# Designing a minibinder against a Sesamum dynein light chain

The target was a dynein light chain from Sesamum, represented by a sequence that may cover just one domain. The binding site lay along one of its β-strands and extended onto neighbouring strands and loops. All structures and binding effects described here were predicted by computation, and none was measured.

Target sequence: MSDYASITSAAQSRGKQVDVKLVEMKRDMMDDAINIAVDALSMFSVHQDVAEYMKKMFDKKHGAPWHCIVGHYFGSYVSHEKDSFIYFHVDNTAVLLYKSGVIVRG

Starting minibinder, 73 residues: MKRELSEEEQREILREFARENPEKFKDVRPLPIARSSEGNLYFVFVPKDSEEEPGDDGPVVKVRPDGTVEILR

Computed backbone of the complex, before any changes:
Amino acid sequence: MSDYASITSAAQSRGKQVDVKLVEMKRDMMDDAINIAVDALSMFSVHQDVAEYMKKMFDKKHGAPWHCIVGHYFGSYVSHEKDSFIYFHVDNTAVLLYKSGVIVRG
Amino acid sequence: MKRELSEEEQREILREFARENPEKFKDVRPLPIARSSEGNLYFVFVPKDSEEEPGDDGPVVKVRPDGTVEILR
């Protein structure tokens, strides 16, 4: 039985409705994704800033390279590594977060 | 386990699964949204002839490389 109720209840106590559309990751990562998204959406009004914040936090916590897309509506078709994918809504904002590829250092 | 299906074979299995379950899949069509490194394909279903956004309103289905189909929501 999934423990979605705990993280969803925590987000709702902060005034955010979370709907997990598709998840293939372990619970601690899922909890991180949702918590960090709620934090980012409270801190930034621009979706690009939210995406950057989430990608960078996940690169640090869970190992690069992560990719994040934030918006109200978008099409996507991505390839992802095992146990490294989540697609969810925080209120009307869709968040796609996944790990794929090789680290590129500039 | 010995032979993993190609993406096209997984899509055909999904189409057959949808035909066998018309109460859930009538008037909708699958859109792929993700492929895992393990070969799983993930689909959202949207109304036919629609430019719907992924994951908004229809069933979400996973097809494994061995052909197993699982409705996720």

In the starting model, the binder's first strand paired with the target's Val78 and His80 through backbone hydrogen bonds. Each step tested two binder mutations together against the best design so far, termed the parent sequence, so neither could be given sole credit or blame.

## The edges of the interface

The first step combined S37N and R73Q. The binder's Ser37, in a loop, hydrogen-bonded to the backbone of the target's His80 and Lys82. Its C-terminal Arg73 formed a salt bridge with the target's Asp19, bonded to the Val20 backbone and lay against Lys21 despite their like charge. Predicted binding was weaker, and the pair was dropped. No reliable pose emerged, although glutamine could not have kept the salt bridge, and asparagine may have fitted the loop poorly.

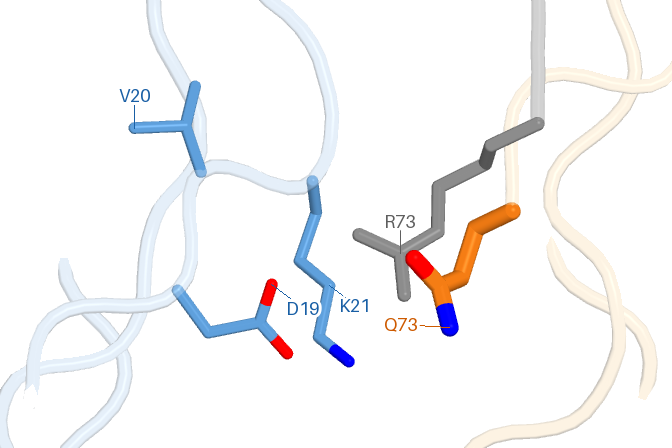
R73Q beside the target's Asp19, Val20 and Lys21, with the old side chain in gray, the new one in orange and target residues in blue. Dashes in these pictures mark polar contacts in a single prediction; the discussion ignores those that don't recur across predictions.

Next, R73E altered the same arginine, while E38Y replaced a loop glutamate that formed a salt bridge with the target's Lys82. Predicted affinity fell sharply, and the parent sequence was retained. The binder could not be placed with confidence. Both mutations removed a complementary charge, and Glu73 might also have been repelled by the target's Asp19.

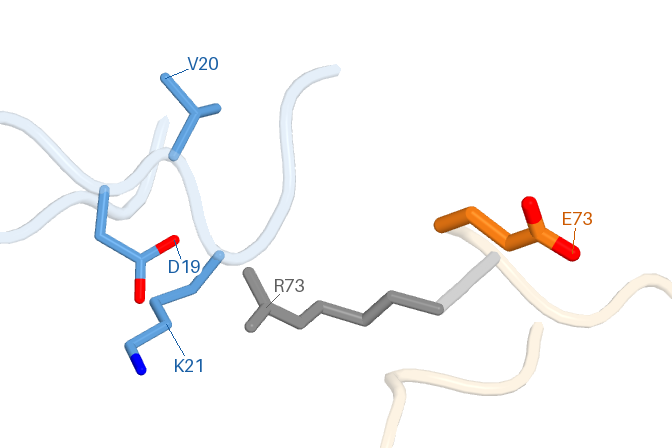
R73E near the target's Asp19, Val20 and Lys21, with the variant superimposed on the parent's pose.

V44L changed a second-strand valine with no consistent target contact, and E53M a loop glutamate resting on the target's Tyr73. The pair was predicted to be advantageous and entered the parent sequence. Met53 now lay against the target's Tyr87, which Leu44 just reached, while the binder's Ser36 lost contact with the target's His80. Hydrophobic cover for the tyrosine ring plausibly accounted for the gain.

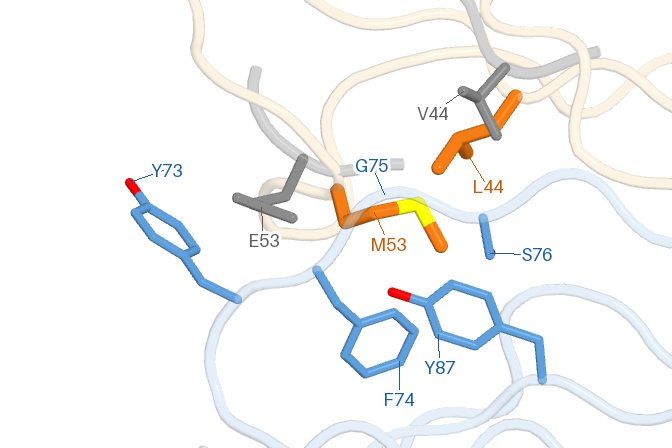
E53M and V44L with the target's Tyr73, Phe74, Gly75, Ser76 and Tyr87.

## The paired strands and their neighbours

The fourth step introduced R35W and Y42K. The binder's Arg35 made the backbone bonds to the target's Val78 and His80, and Tyr42, on the second strand, rested on the target's Leu22 and Glu24. Predicted binding was much weaker, and both were discarded. Without a dependable pose the cause remained uncertain; tryptophan may have crowded the paired strands, or lysine may have covered Leu22 less well than the ring.

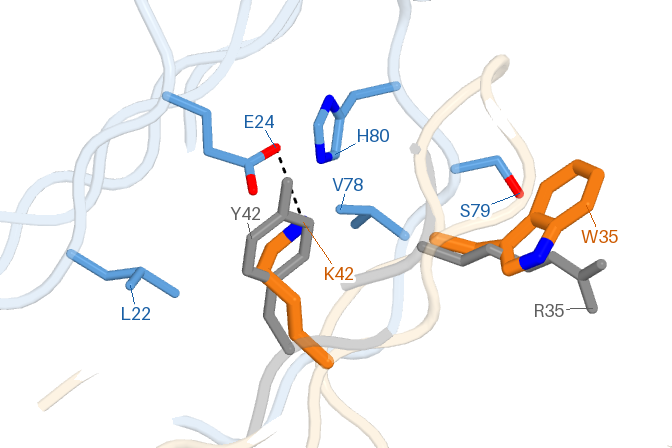
R35W and Y42K with the target's Leu22, Glu24, Val78, Ser79 and His80.

Y42H offered a smaller ring at that position, together with P32D, which replaced a first-strand proline lying against the target's Tyr77. This combination was predicted to be severely damaging and was not kept. Again the pose was unresolved. Aspartate favours strands poorly and is costly to bury, which may have compounded a loss of packing at position 42.

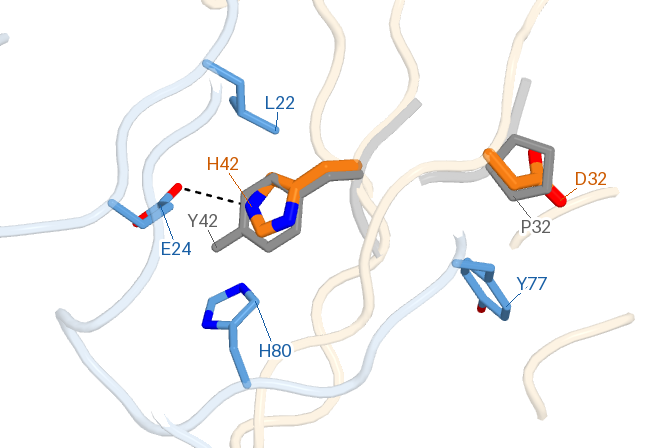
Y42H and P32D with the target's Leu22, Glu24, Tyr77 and His80.

R35H returned to the strand-pairing arginine, and P54G replaced a loop proline that made no lasting contact. Predicted affinity was higher, so this variant became the parent sequence. His35 preserved both backbone bonds, Gly54 bonded through its backbone to the target's Tyr87, and the binder's Tyr42 gained a hydrogen bond to the target's Glu24. Glycine's flexibility may have let the loop settle closer.

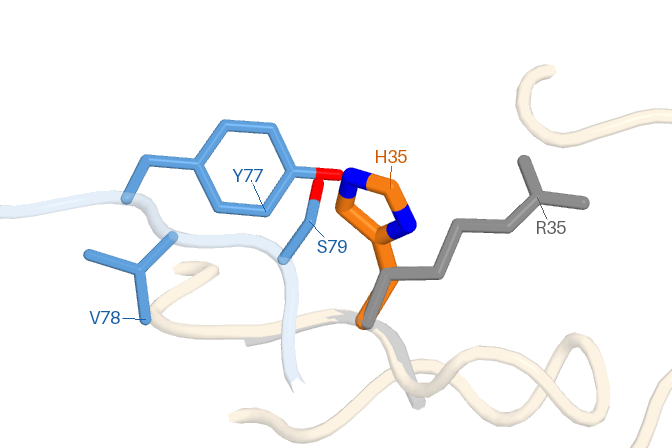
R35H alongside the target's Tyr77, Val78 and Ser79.

E7D then shortened a helix glutamate hydrogen-bonded to the target's Tyr77, while A34L enlarged a first-strand alanine touching the target's Phe85. The result was weaker predicted binding, and the parent sequence stood. Asp7 scarcely reached Tyr77, whereas Leu34 contacted Val78, His80 and Phe85. The binder's Asp57 gained bonds to the target's Lys21, Tyr87 and His89, but His35 and Ser37 lost their backbone bonds to the target's His80, and Ser37 its bond to Lys82. Leucine may have wedged the strands apart.

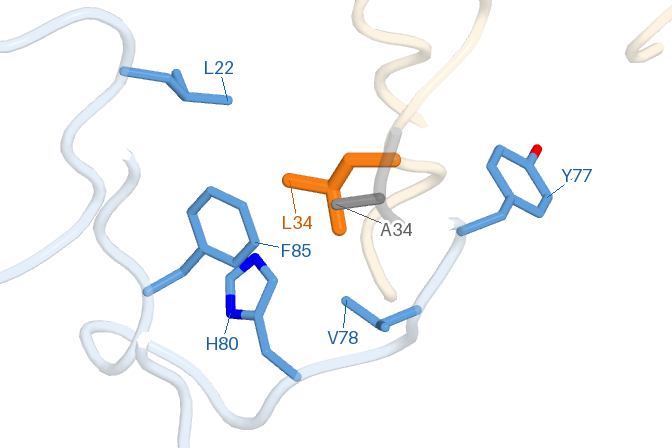
A34L among the target's Leu22, Tyr77, Val78, His80 and Phe85.

## Charged residues and the hydrophobic surface

In the eighth step, R11Y changed a helix arginine that grazed the target's Tyr77, and D57A removed a loop aspartate salt-bridged to the target's Lys21. Predicted affinity was far lower, and neither mutation was retained. Neither new residue held a consistent contact, and the binder's Gly54 lost its bond to the target's Tyr87. The salt bridge had probably helped to anchor this loop.

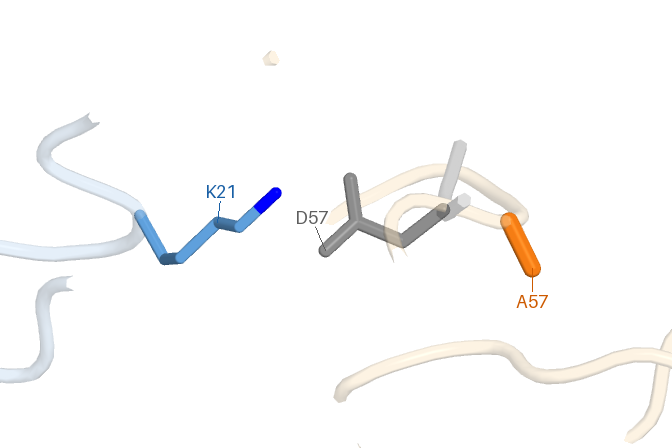
D57A opposite the target's Lys21.

E38K reversed the charge paired with the target's Lys82, and L44F enlarged the leucine that just reached the target's Tyr87. Together they were predicted to be strongly damaging and were set aside. Lys38 now placed a positive charge against Lys82. Phe44 packed against Tyr87 and the binder's Glu52 bonded to the target's Phe74 backbone, but Gly54 lost its bond to Tyr87 and Val60 its contact with the target's Leu22. Repulsion, crowding or both could have been responsible.

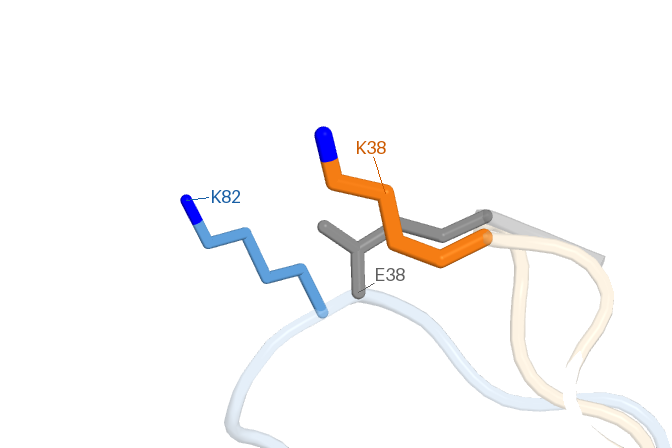
E38K next to the target's Lys82.

The following step paired P32I with Y42R. The binder's Pro32 by then only brushed the target's Ser76 and Tyr77, while Tyr42 lay on Leu22 and Glu24 and hydrogen-bonded to the latter. Predicted binding was much stronger, and both mutations joined the parent sequence.

The pose shifted: Ile32 packed against the target's Leu22, Gly75 and Tyr87, and Arg42 kept the tyrosine's packing partners while forming a salt bridge with Glu24. The binder's Leu31 gained contacts with the target's Tyr73 and Phe74, and Glu7 with Tyr77, although Glu52 stopped packing on Tyr73 and Met53 left Phe74 and Tyr87. Unlike proline, isoleucine favours strands and has a backbone NH, which may have improved the pairing. Since lysine at position 42 had appeared in a much poorer variant, positive charge alone was no assurance of a gain.

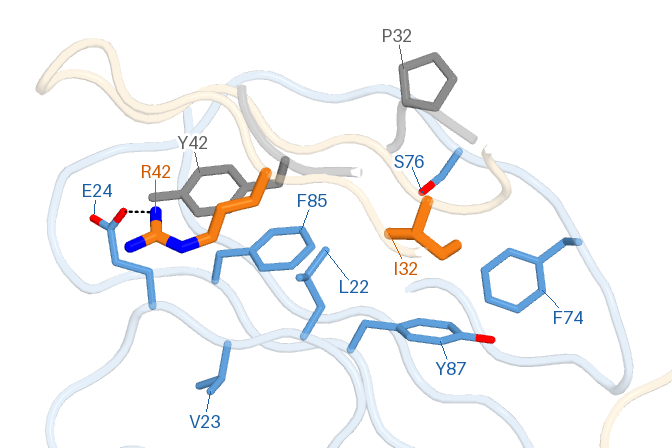
Y42R and P32I with the target's Leu22, Val23, Glu24, Phe74, Ser76, Phe85 and Tyr87.

E38P and L44A were then tested. The binder's Glu38 still bridged to the target's Lys82, though near the like-charged Glu24, and Leu44 now rested on the target's Lys21 and Tyr87. A large drop in predicted affinity left the parent sequence unchanged. No trustworthy pose was obtained, but proline would have removed the charge and constrained the loop, and alanine would have offered less packing.

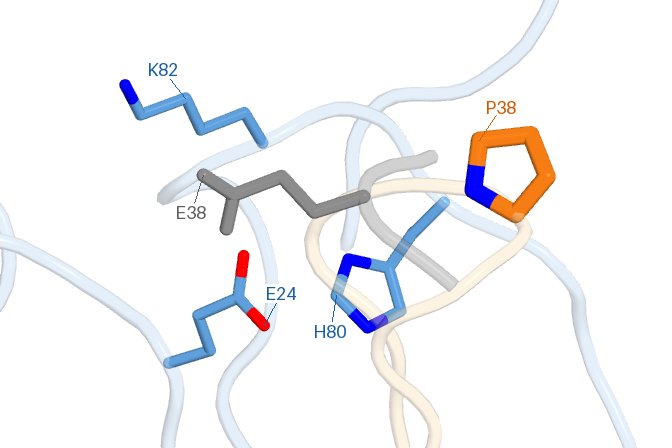
E38P near the target's Glu24, His80 and Lys82, with the variant overlaid on the parent's pose.

## The first strand and the loop around Met53

R11W replaced the arginine grazing the target's Tyr77, and I32T the isoleucine contacting the target's Leu22, Gly75 and Tyr87. The pair was predicted to be tolerated, with no clear gain, and was not adopted. Trp11 packed against and hydrogen-bonded to Tyr77, while Thr32 kept Leu22 and Tyr87. The binder's Arg42 traded packing on the target's Glu24 for bonds to Val23 and His80, and Ser50 gained a bond to the target's Tyr73. Threonine's β-branched shape probably preserved much of isoleucine's role.

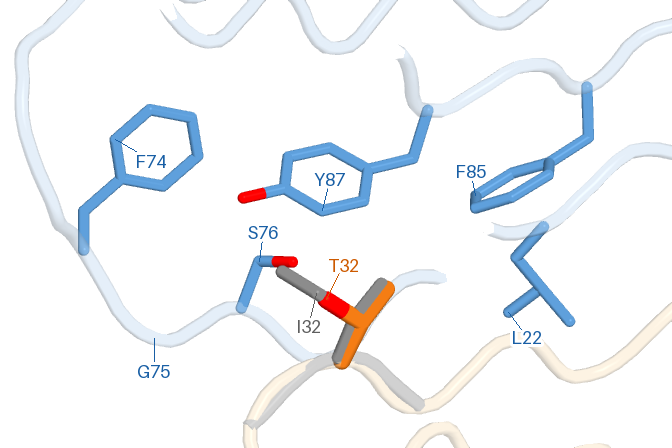
I32T with the target's Leu22, Phe74, Gly75, Ser76, Phe85 and Tyr87.

The thirteenth step combined A34G, removing the methyl group against the target's Phe85, with E38M, removing the charge paired with the target's Lys82. Predicted binding weakened greatly, and the variant was rejected. Its pose was uncertain, so a loosened strand and a lost salt bridge remained only possible explanations.

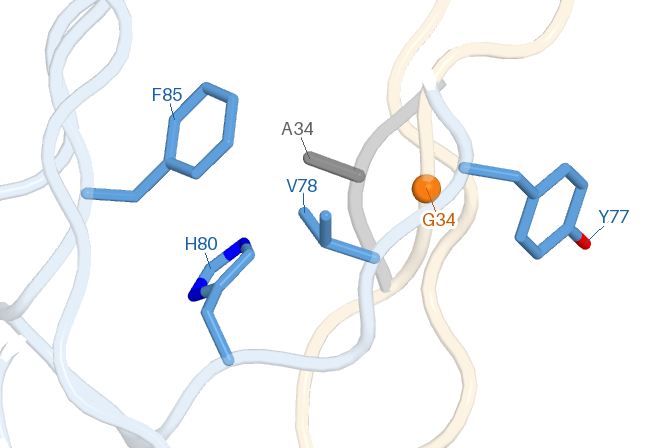
A34G beside the target's Tyr77, Val78, His80 and Phe85.

I33W altered a first-strand isoleucine that made backbone bonds to the target's Ser76 and Val78 and lay on Tyr77; E52L altered a loop glutamate in marginal contact with the target's Tyr73. Predicted affinity was lower, so the parent sequence remained. Trp33 kept those interactions, while Leu52 made no consistent contact. The binder's Arg11 and Leu41 gained contacts with Tyr77, and Arg42 exchanged packing on the target's Glu24 for a bond to Val23. Met53 lost the target's His72 and Asn92, suggesting a displaced loop, though the contacts did not clearly explain the decline.

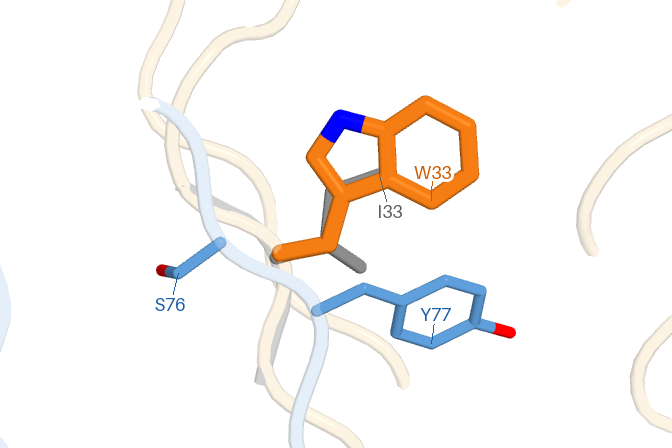
I33W with the target's Ser76 and Tyr77.

A34S changed the alanine on the target's Phe85, and M53T the methionine that by now contacted the target's His72, His89, Asn92, Thr93 and Ala94. Predicted binding was essentially unchanged, and the pair was not carried forward. Ser34 retained Phe85 and added packing and a hydrogen bond to His80. Thr53 packed against His72 and His89 and bonded to the backbone of His72 and Asn92. New hydrogen bonds may have offset the reduced packing.

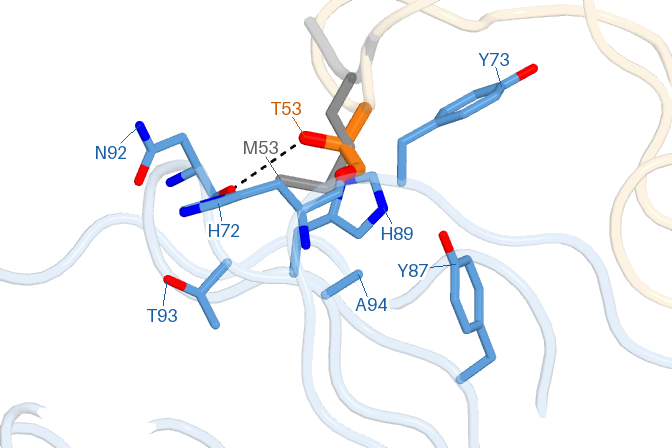
M53T with the target's His72, Tyr73, Tyr87, His89, Asn92, Thr93 and Ala94.

L31V shortened a first-strand leucine that covered the target's Tyr73, Phe74 and Gly75 and made a backbone bond to Ser76. It was accompanied by S50G, at a loop serine whose backbone bonded to the same tyrosine. The mutations were predicted to be damaging and were dropped. Val31 kept only the backbone bond, and Gly50 had no lasting contact. The binder's Ile32 also lost the target's Gly75, and Met53 lost His72 and His89. Valine was probably too short to reach the aromatic residues, and glycine may have loosened the loop.

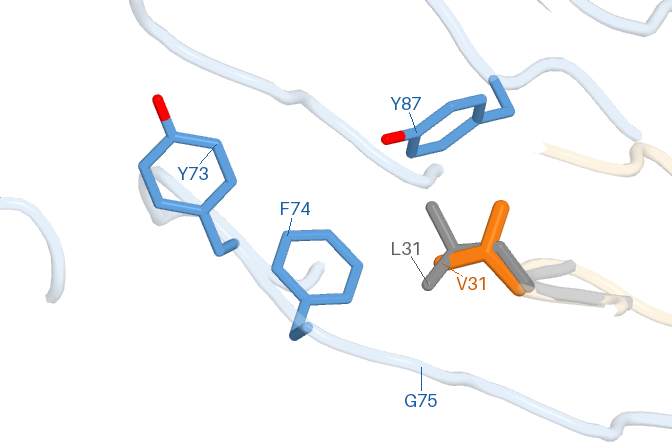
L31V with the target's Tyr73, Phe74, Gly75 and Tyr87.

## The interface as a whole

The best design arose at the tenth step and carried P32I, R35H, Y42R, V44L, E53M and P54G. Its interface was modelled with confidence, and its predicted binding was far stronger than that of the starting design.

Final sequence: MKRELSEEEQREILREFARENPEKFKDVRPLIIAHSSEGNLRFLFVPKDSEEMGGDDGPVVKVRPDGTVEILR

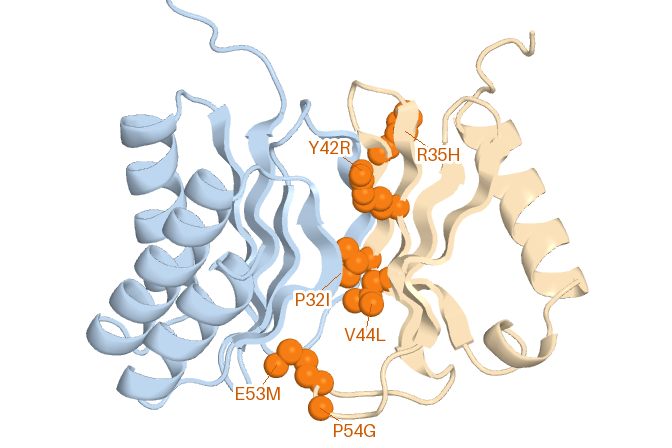
The final complex, with the target in pale blue, the binder in pale orange and side chains that differ from the start as orange spheres.

The predictions favoured a binder whose residues 31, 33, 35 and 37 paired through their backbone with the target's Ser76, Val78 and His80. Around this pairing, they favoured leucine at binder position 31 for the target's Tyr73 and Phe74, a β-branched residue at 32 for Leu22 and Tyr87, and a small one, alanine or serine, at 34 for Phe85. Leucine suited position 44, against the target's Lys21 and Tyr87, and methionine or threonine suited 53, near His72 and His89. The preferred charges were complementary: the binder's Glu38, Arg42 and Asp57 faced the target's Lys82, Glu24 and Lys21, respectively.

With the caution that mutations always came in pairs, the predictions argued against replacing Glu38 or Asp57, shortening Leu31, or placing aspartate at 32, glycine or leucine at 34, tryptophan at 33 or 35, or alanine or phenylalanine at 44. Added side-chain contacts did not raise predicted affinity when the strand pairing or a charge pair was lost alongside them.